User: The target is an SH3b domain-containing protein from Clostridium.
Target sequence: MPNNGNWYSLDGKLGIVTAKDGLNVREDKSTSSKILGVLSHGEKVRLYRKEEDWIHIYYGAHGGYVYADYIEVL
Starting nanobody, numbered sequentially along the chain: QVQLQESGGGLVQAGGSLRLSCAASGSISSLRKTGWYRQAPGKQRELLASITSRGITNYADSVKDRFTISRDNAKNTVYLQINSLKPEDTAVYYCNSIELTDSGDPREYWGQGTQVTVSS

A model of the two together, with the target as the first chain:
Amino acid sequence: MPNNGNWYSLDGKLGIVTAKDGLNVREDKSTSSKILGVLSHGEKVRLYRKEEDWIHIYYGAHGGYVYADYIEVL
Amino acid sequence: QVQLQESGGGLVQAGGSLRLSCAASGSISSLRKTGWYRQAPGKQRELLASITSRGITNYADSVKDRFTISRDNAKNTVYLQINSLKPEDTAVYYCNSIELTDSGDPREYWGQGTQVTVSS
Repeated sequence: MPNNGNWYSLDGKLGIVTAKDGLNVREDKSTSSKILGVLSHGEKVRLYRKEEDWIHIYYGAHGGYVYADYIEVL
Repeated sequence: QVQLQESGGGLVQAGGSLRLSCAASGSISSLRKTGWYRQAPGKQRELLASITSRGITNYADSVKDRFTISRDNAKNTVYLQINSLKPEDTAVYYCNSIELTDSGDPREYWGQGTQVTVSS
């Protein structure tokens, strides 16, 4: 994936899921990694950190990753 | 399903220029980001430049003064202008695109590559 290595904090912010059929929460920053669960369209989620093209979110016991372009940061 | 086809490579003398094209078989309006990579024999594939659907560009430091990425939505094509070519630019050049889907997974597409050979 093209990326420029841009990481920054989103801790304390909420995001809204924009993916119409739902948004996979992944174990790692890859669409090949295990799906931990699925967030619903329009669901709000607590954000932790932007990591390149992914957002590390608060999810379950250890967090998870979602593709950033499917999140609208509030 | 999108298919990508690179063209415009070939043999060129040092100091010369080429314009590489990445033509998409579907509408590029669904392609969130398109990038150009290259891979020389024995080296890892490296990102050179990218352009988003909104027109935001990014360049690797190694090429930022010599390469220019652009897009033409009417032709479903992304271009890489590569100027002031050096023998070390010899590589296979690949385009890659990212499509956002309704299912919450991005889809990735790669072309087959086009050879650029720079003679001294």

Reply: The structures and binding outcomes here are all computer predictions, not measurements.

User: What does G104S do in the nanobody's CDR3?

Reply: G104 only grazes target residues A19, G22, L23, N24 and Y70. With serine, computed binding goes down sharply, and no reliable pose emerges. Such light contacts do not explain the loss.

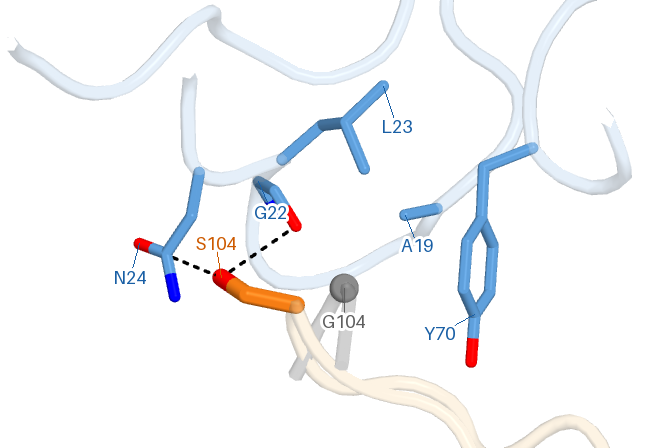
G104S beside target A19, G22, L23, N24 and Y70, with the old side chain gray, the new one orange and target residues blue. Dashes in these pictures mark polar contacts in a single prediction; the text goes by what most predictions agree on, which may be fewer bonds.

User: How about N96Y/L100F, also in CDR3?

Reply: N96 has no stable contact, while L100 rests against target Y67, D69 and Y70. Predicted binding falls steeply, leaving no dependable pose. Phenylalanine may crowd the target's tyrosines, or Y96 may disturb the loop's base.

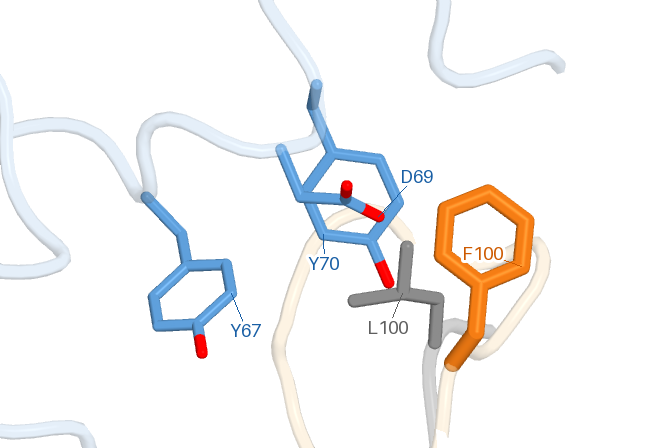
L100F with target Y67, D69 and Y70.

User: And G104Y/R107L?

Reply: G104 skims the target around G22, and R107, also in CDR3, makes no lasting contact. Computed binding goes up, and this variant becomes the parent sequence. In a shifted pose, Y104 lies against target D21, G22, N24 and V38, hydrogen-bonds to the D21 backbone, and pairs its own backbone with G22 and N24. L107 stays unengaged. The binder's R32, T101 and S103 gain polar contacts, while L100 and D102 each lose a contact. The ring plausibly fills unused surface, though the two mutations are not separated.

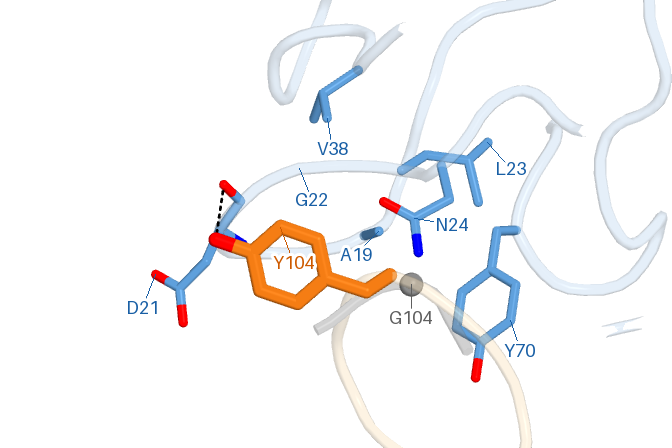
G104Y among target A19, D21, G22, L23, N24, V38 and Y70.

User: What happens with S103L next door?

Reply: S103 touches target D21 and hydrogen-bonds to the backbones of K20 and D21. Leucine brings a large drop in predicted binding, with no trustworthy pose. This spot probably needs a small hydroxyl-bearing side chain.

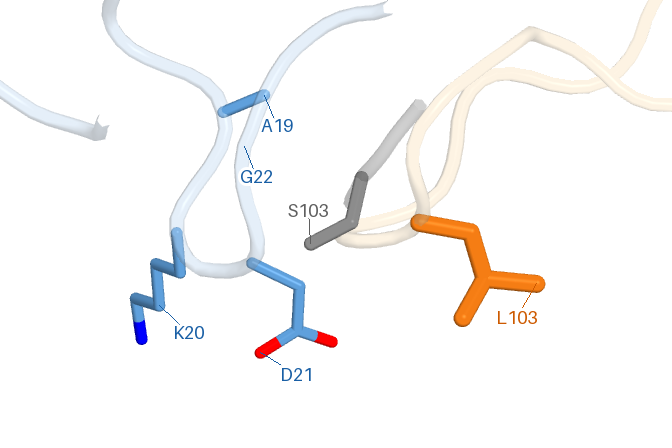
S103L near target A19, K20, D21 and G22.

User: What about R32H/R54G/I98V/E108Q?

Reply: In CDR1, R32 forms salt bridges with target D53 and D69, while R54 in CDR2 has no regular partner. In CDR3, I98 brushes target Y67 and E108 hydrogen-bonds to target T31. Computed binding rises, making this the new parent sequence.

The pose moves again. H32 packs against and hydrogen-bonds to D69, V98 settles onto Y67, Q108 merely grazes T31, and G54 makes no contact. The binder's K33 gains a salt bridge to D69, and framework Y37 and L47 gain hydrogen bonds to target D53 and N6, although S103 loses its bonds to the target backbone. Smaller residues at 32 and 98 may let the nanobody seat better, but no single mutation can be credited.

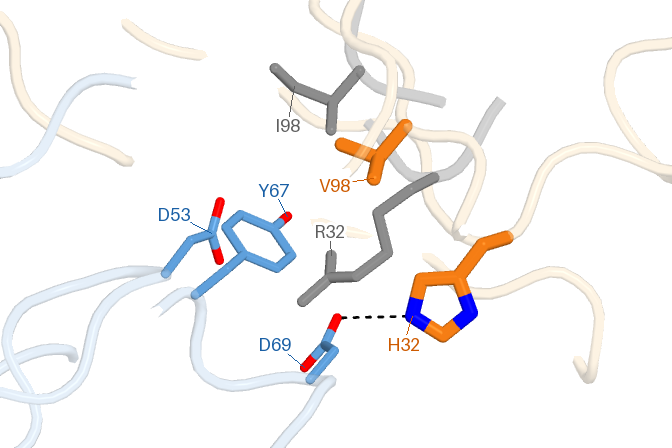
R32H and I98V with target D53, Y67 and D69.

User: How does Y59F/D102L/S103T/Y104R fare?

Reply: Y59 in CDR2 skims target G5 and N6. D102 pairs backbones with target K20 and D21, S103 now hydrogen-bonds to D21, and Y104 covers D21, G22 and V38. Predicted binding goes down heavily. F59 changes little and R104 still lies along the target, but T103 scarcely reaches D21, L102 loses the K20 backbone bond, and the binder's T101 loses a bond to target Y70. The loop's hydrogen-bond network seems to loosen.

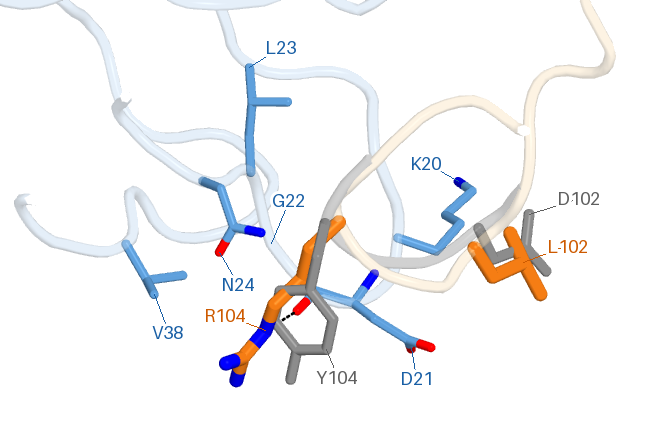
Y104R and D102L against target K20, D21, G22, L23, N24 and V38.

User: And L31F/D102N/Y104G/Q108E?

Reply: L31 in CDR1 has no steady partner, D102 and Y104 hold the target's K20 to N24 stretch, and Q108 brushes target T31. The variant has far lower computed binding. N102 preserves the old contacts, and F31 and E108 make none. G104 keeps only a backbone bond to G22, while the binder's T101 and S103 lose hydrogen bonds. Removing the ring is a likely cause, though it is one change among four.

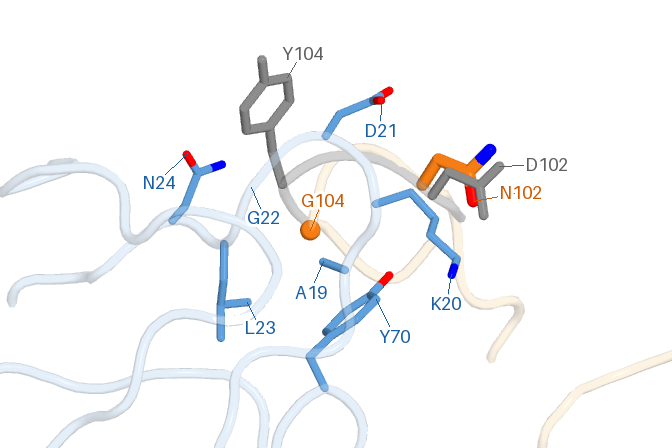
Y104G and D102N with target A19, K20, D21, G22, L23, N24 and Y70.

User: What of Y59W/S103R/Y104F/P106L?

Reply: Y59 lightly touches target G5 and N6, S103 and Y104 hydrogen-bond to target D21, and P106 in CDR3 sits against target Y67 and Y70. Computed binding plunges, and no credible pose remains. Losing two CDR3 hydroxyls and a rigid proline could all contribute.

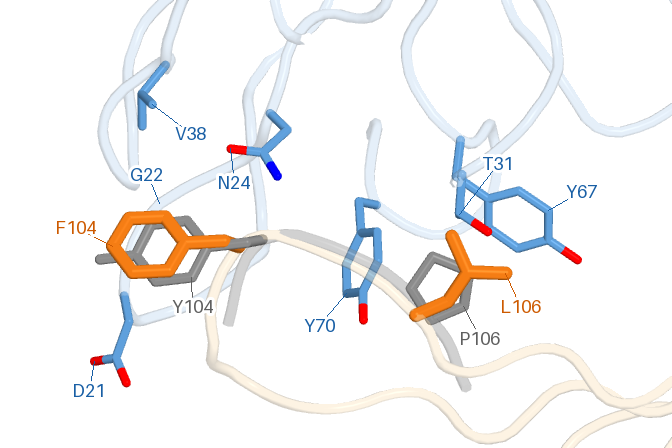
Y104F and P106L near target D21, G22, N24, T31, V38, Y67 and Y70.

User: What does Y104T do alone?

Reply: Y104 spans target D21, G22 and V38, with backbone bonds to G22 and N24. Threonine sends predicted binding down a long way. It touches G22 and hydrogen-bonds to N24, but misses D21 and V38, and the binder's T101, D102 and S103 each lose a hydrogen bond. This suggests that tyrosine both covers the surface and steadies its neighbors.

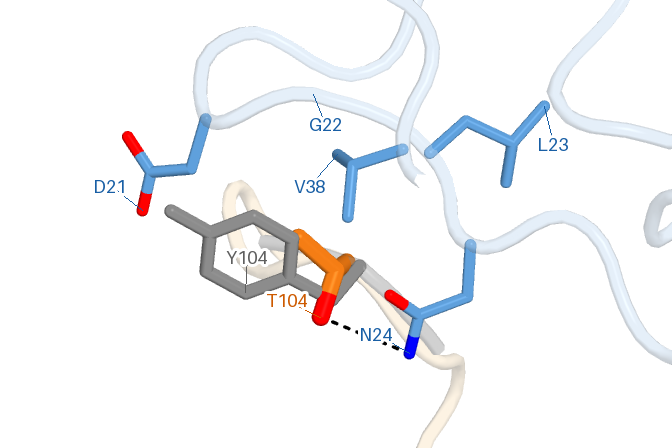
Y104T with target D21, G22, L23, N24 and V38.

User: And T101G in the same loop?

Reply: T101 hydrogen-bonds to target Y70 through both backbone and side chain. Computed binding goes down, though less severely. Glycine keeps only the backbone bond, and the binder's S103 loses its bond to target D21, perhaps because the loop is more flexible.

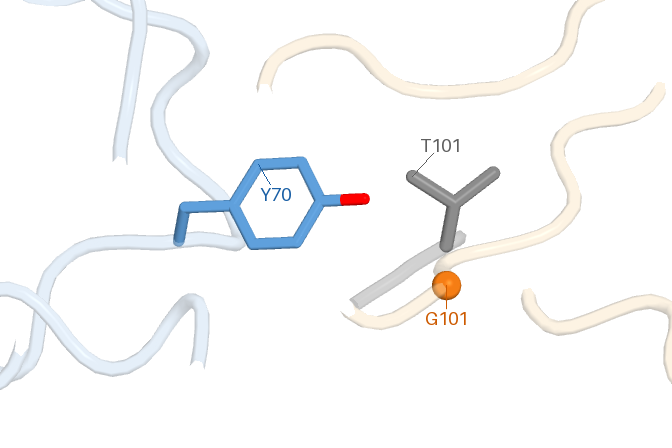
T101G beside target Y70.

User: How about K33Q/D105M?

Reply: K33 in CDR1 forms salt bridges with target D53 and D69. D105 in CDR3 forms one with target R26, hydrogen-bonds to N24 and Y70, and touches T31. A large fall in predicted binding follows, without a reliable pose. Both mutations remove a charge that complements the target, so either could be responsible.

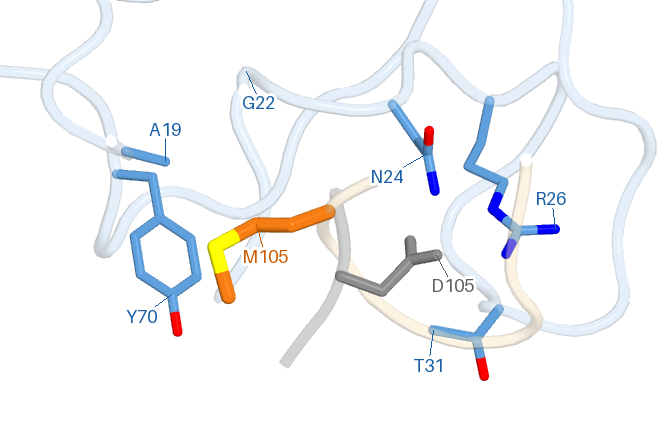
D105M among target A19, G22, N24, R26, T31 and Y70.

User: What about P106R?

Reply: P106 nestles against target Y67 and Y70. Computed binding drops sharply, and the pose becomes uncertain. Proline's compact ring probably suits these aromatic faces and fixes the loop's shape, which a long, charged arginine would not do.

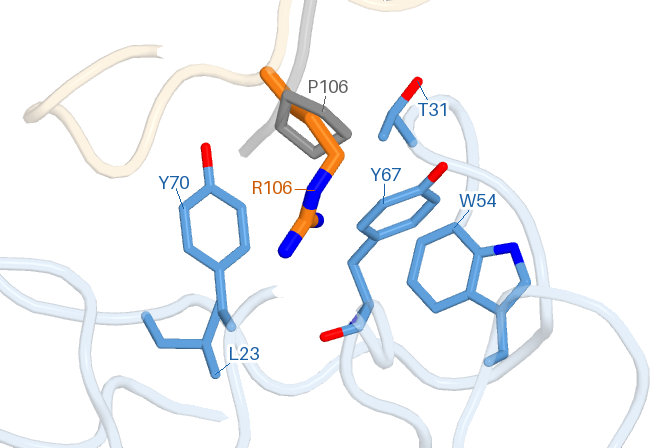
P106R laid onto the parent sequence's pose, with target L23, T31, W54, Y67 and Y70.

User: And K33H by itself?

Reply: K33 reaches both target D53 and D69. With histidine, predicted binding is much weaker and no convincing pose appears. Shorter and mostly uncharged, histidine is unlikely to bridge two aspartates, which also fits the glutamine variant.

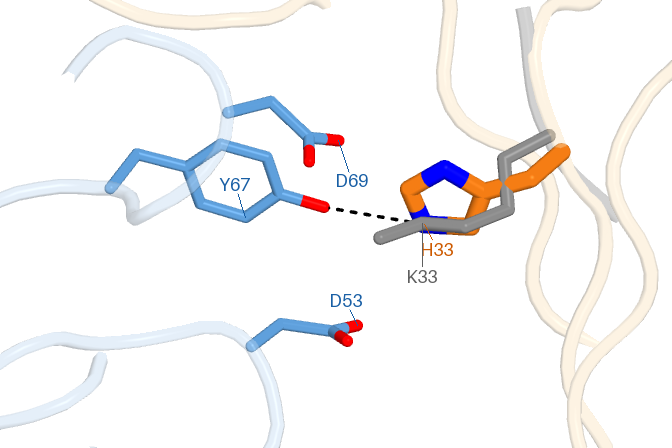
K33H near target D53, Y67 and D69.

User: What happens with H32K/V98I?

Reply: H32 hydrogen-bonds to target D69, and V98 leans on target Y67. Computed binding goes down markedly. K32 makes a salt bridge with D69, but I98 only brushes Y67 and the pose shifts. The binder's S103 regains a bond to the D21 backbone, while K33 loses D69 and both Y37 and L47 lose their hydrogen bonds. The larger pair seems to undo the earlier reseating, at a cost the new salt bridge does not repay.

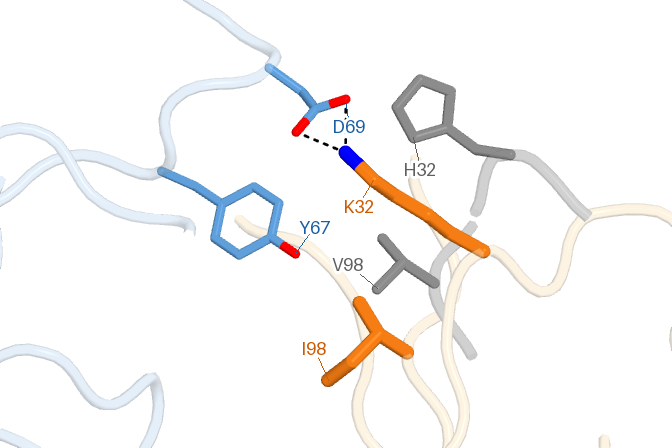
H32K and V98I with target Y67 and D69.

User: How does D102M/S103R/Y104F/P106E do?

Reply: D102, S103 and Y104 all hydrogen-bond to target D21, and P106 contacts target Y67 and Y70. Predicted binding falls far below that of the parent sequence, with no dependable pose. Rewriting so much of the loop probably disrupts its fit, but the blame cannot be divided.

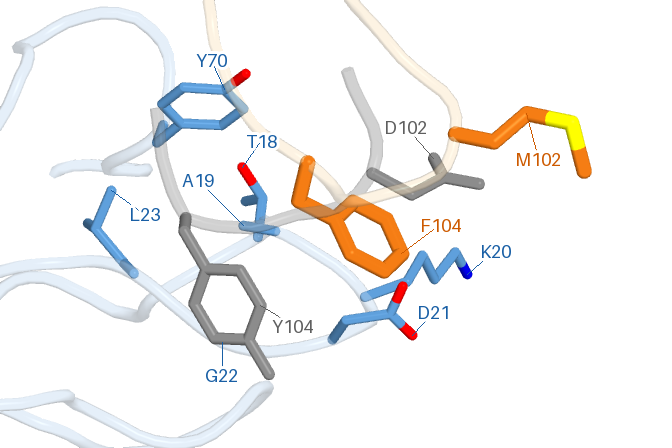
Y104F and D102M laid onto the parent sequence's pose, with target T18, A19, K20, D21, G22, L23 and Y70.

User: And H32N/D105Q?

Reply: H32 contacts target D69, and D105 engages target N24, R26, T31 and Y70. The result is a steep decline in computed binding and no settled pose. Glutamine, like methionine, cannot form the R26 salt bridge, although N32 may also contribute.

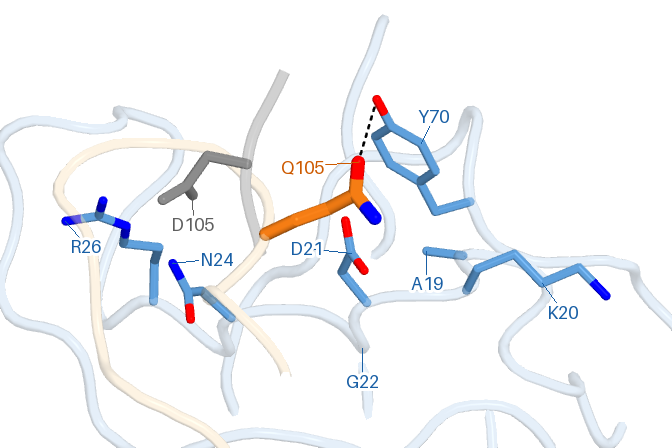
D105Q with target A19, K20, D21, G22, N24, R26 and Y70.

User: What does T34I do in CDR1?

Reply: T34 has no consistent contact with the target. Computed binding goes up, and the mutation joins the parent sequence. I34 makes no steady contact either, so contacts do not explain the gain. It might support the loop from within the nanobody.

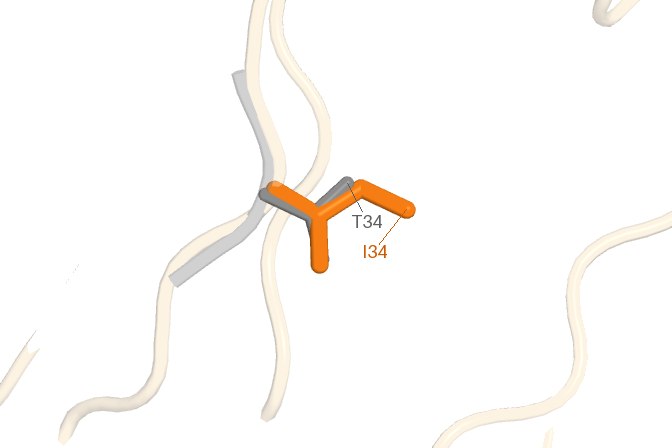
T34I, with no target residue close enough to be drawn.

User: Which design is best overall?

Reply: The one carrying R32H/T34I/R54G/I98V/G104Y/R107L/E108Q, whose modelled interface is confident and whose predicted binding is far above the start.
Final sequence: QVQLQESGGGLVQAGGSLRLSCAASGSISSLHKIGWYRQAPGKQRELLASITSGGITNYADSVKDRFTISRDNAKNTVYLQINSLKPEDTAVYYCNSVELTDSYDPLQYWGQGTQVTVSS

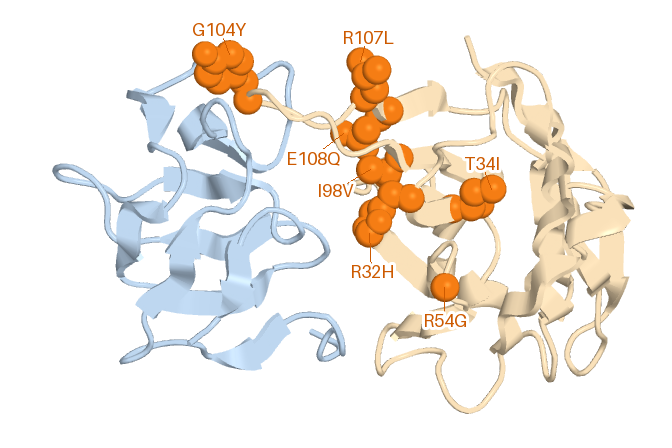
The final complex, with the target pale blue, the binder pale orange and side chains that differ from the start as orange spheres.

User: What does this target want from a binder?

Reply: The predictions favor a CDR3 that hydrogen-bonds along the target's K20 to N24 backbone and packs against its Y67 and Y70. Single mutations support tyrosine at binder position 104 to reach D21 and V38, a small serine at 103 for D21, threonine at 101 for Y70, and proline at 106 against the tyrosines. They also favor lysine at 33 between target D53 and D69, and isoleucine just behind the interface at 34.

Evidence from combined mutations is less direct. It points to aspartate at 105 facing target R26, leucine at 100, and histidine at 32 with valine at 98, a pairing that accompanies extra framework contacts. The predictions argue against bulk at 103, small residues at 104, replacing the proline, neutralizing 33 or 105, and adding a salt bridge at the expense of the overall fit.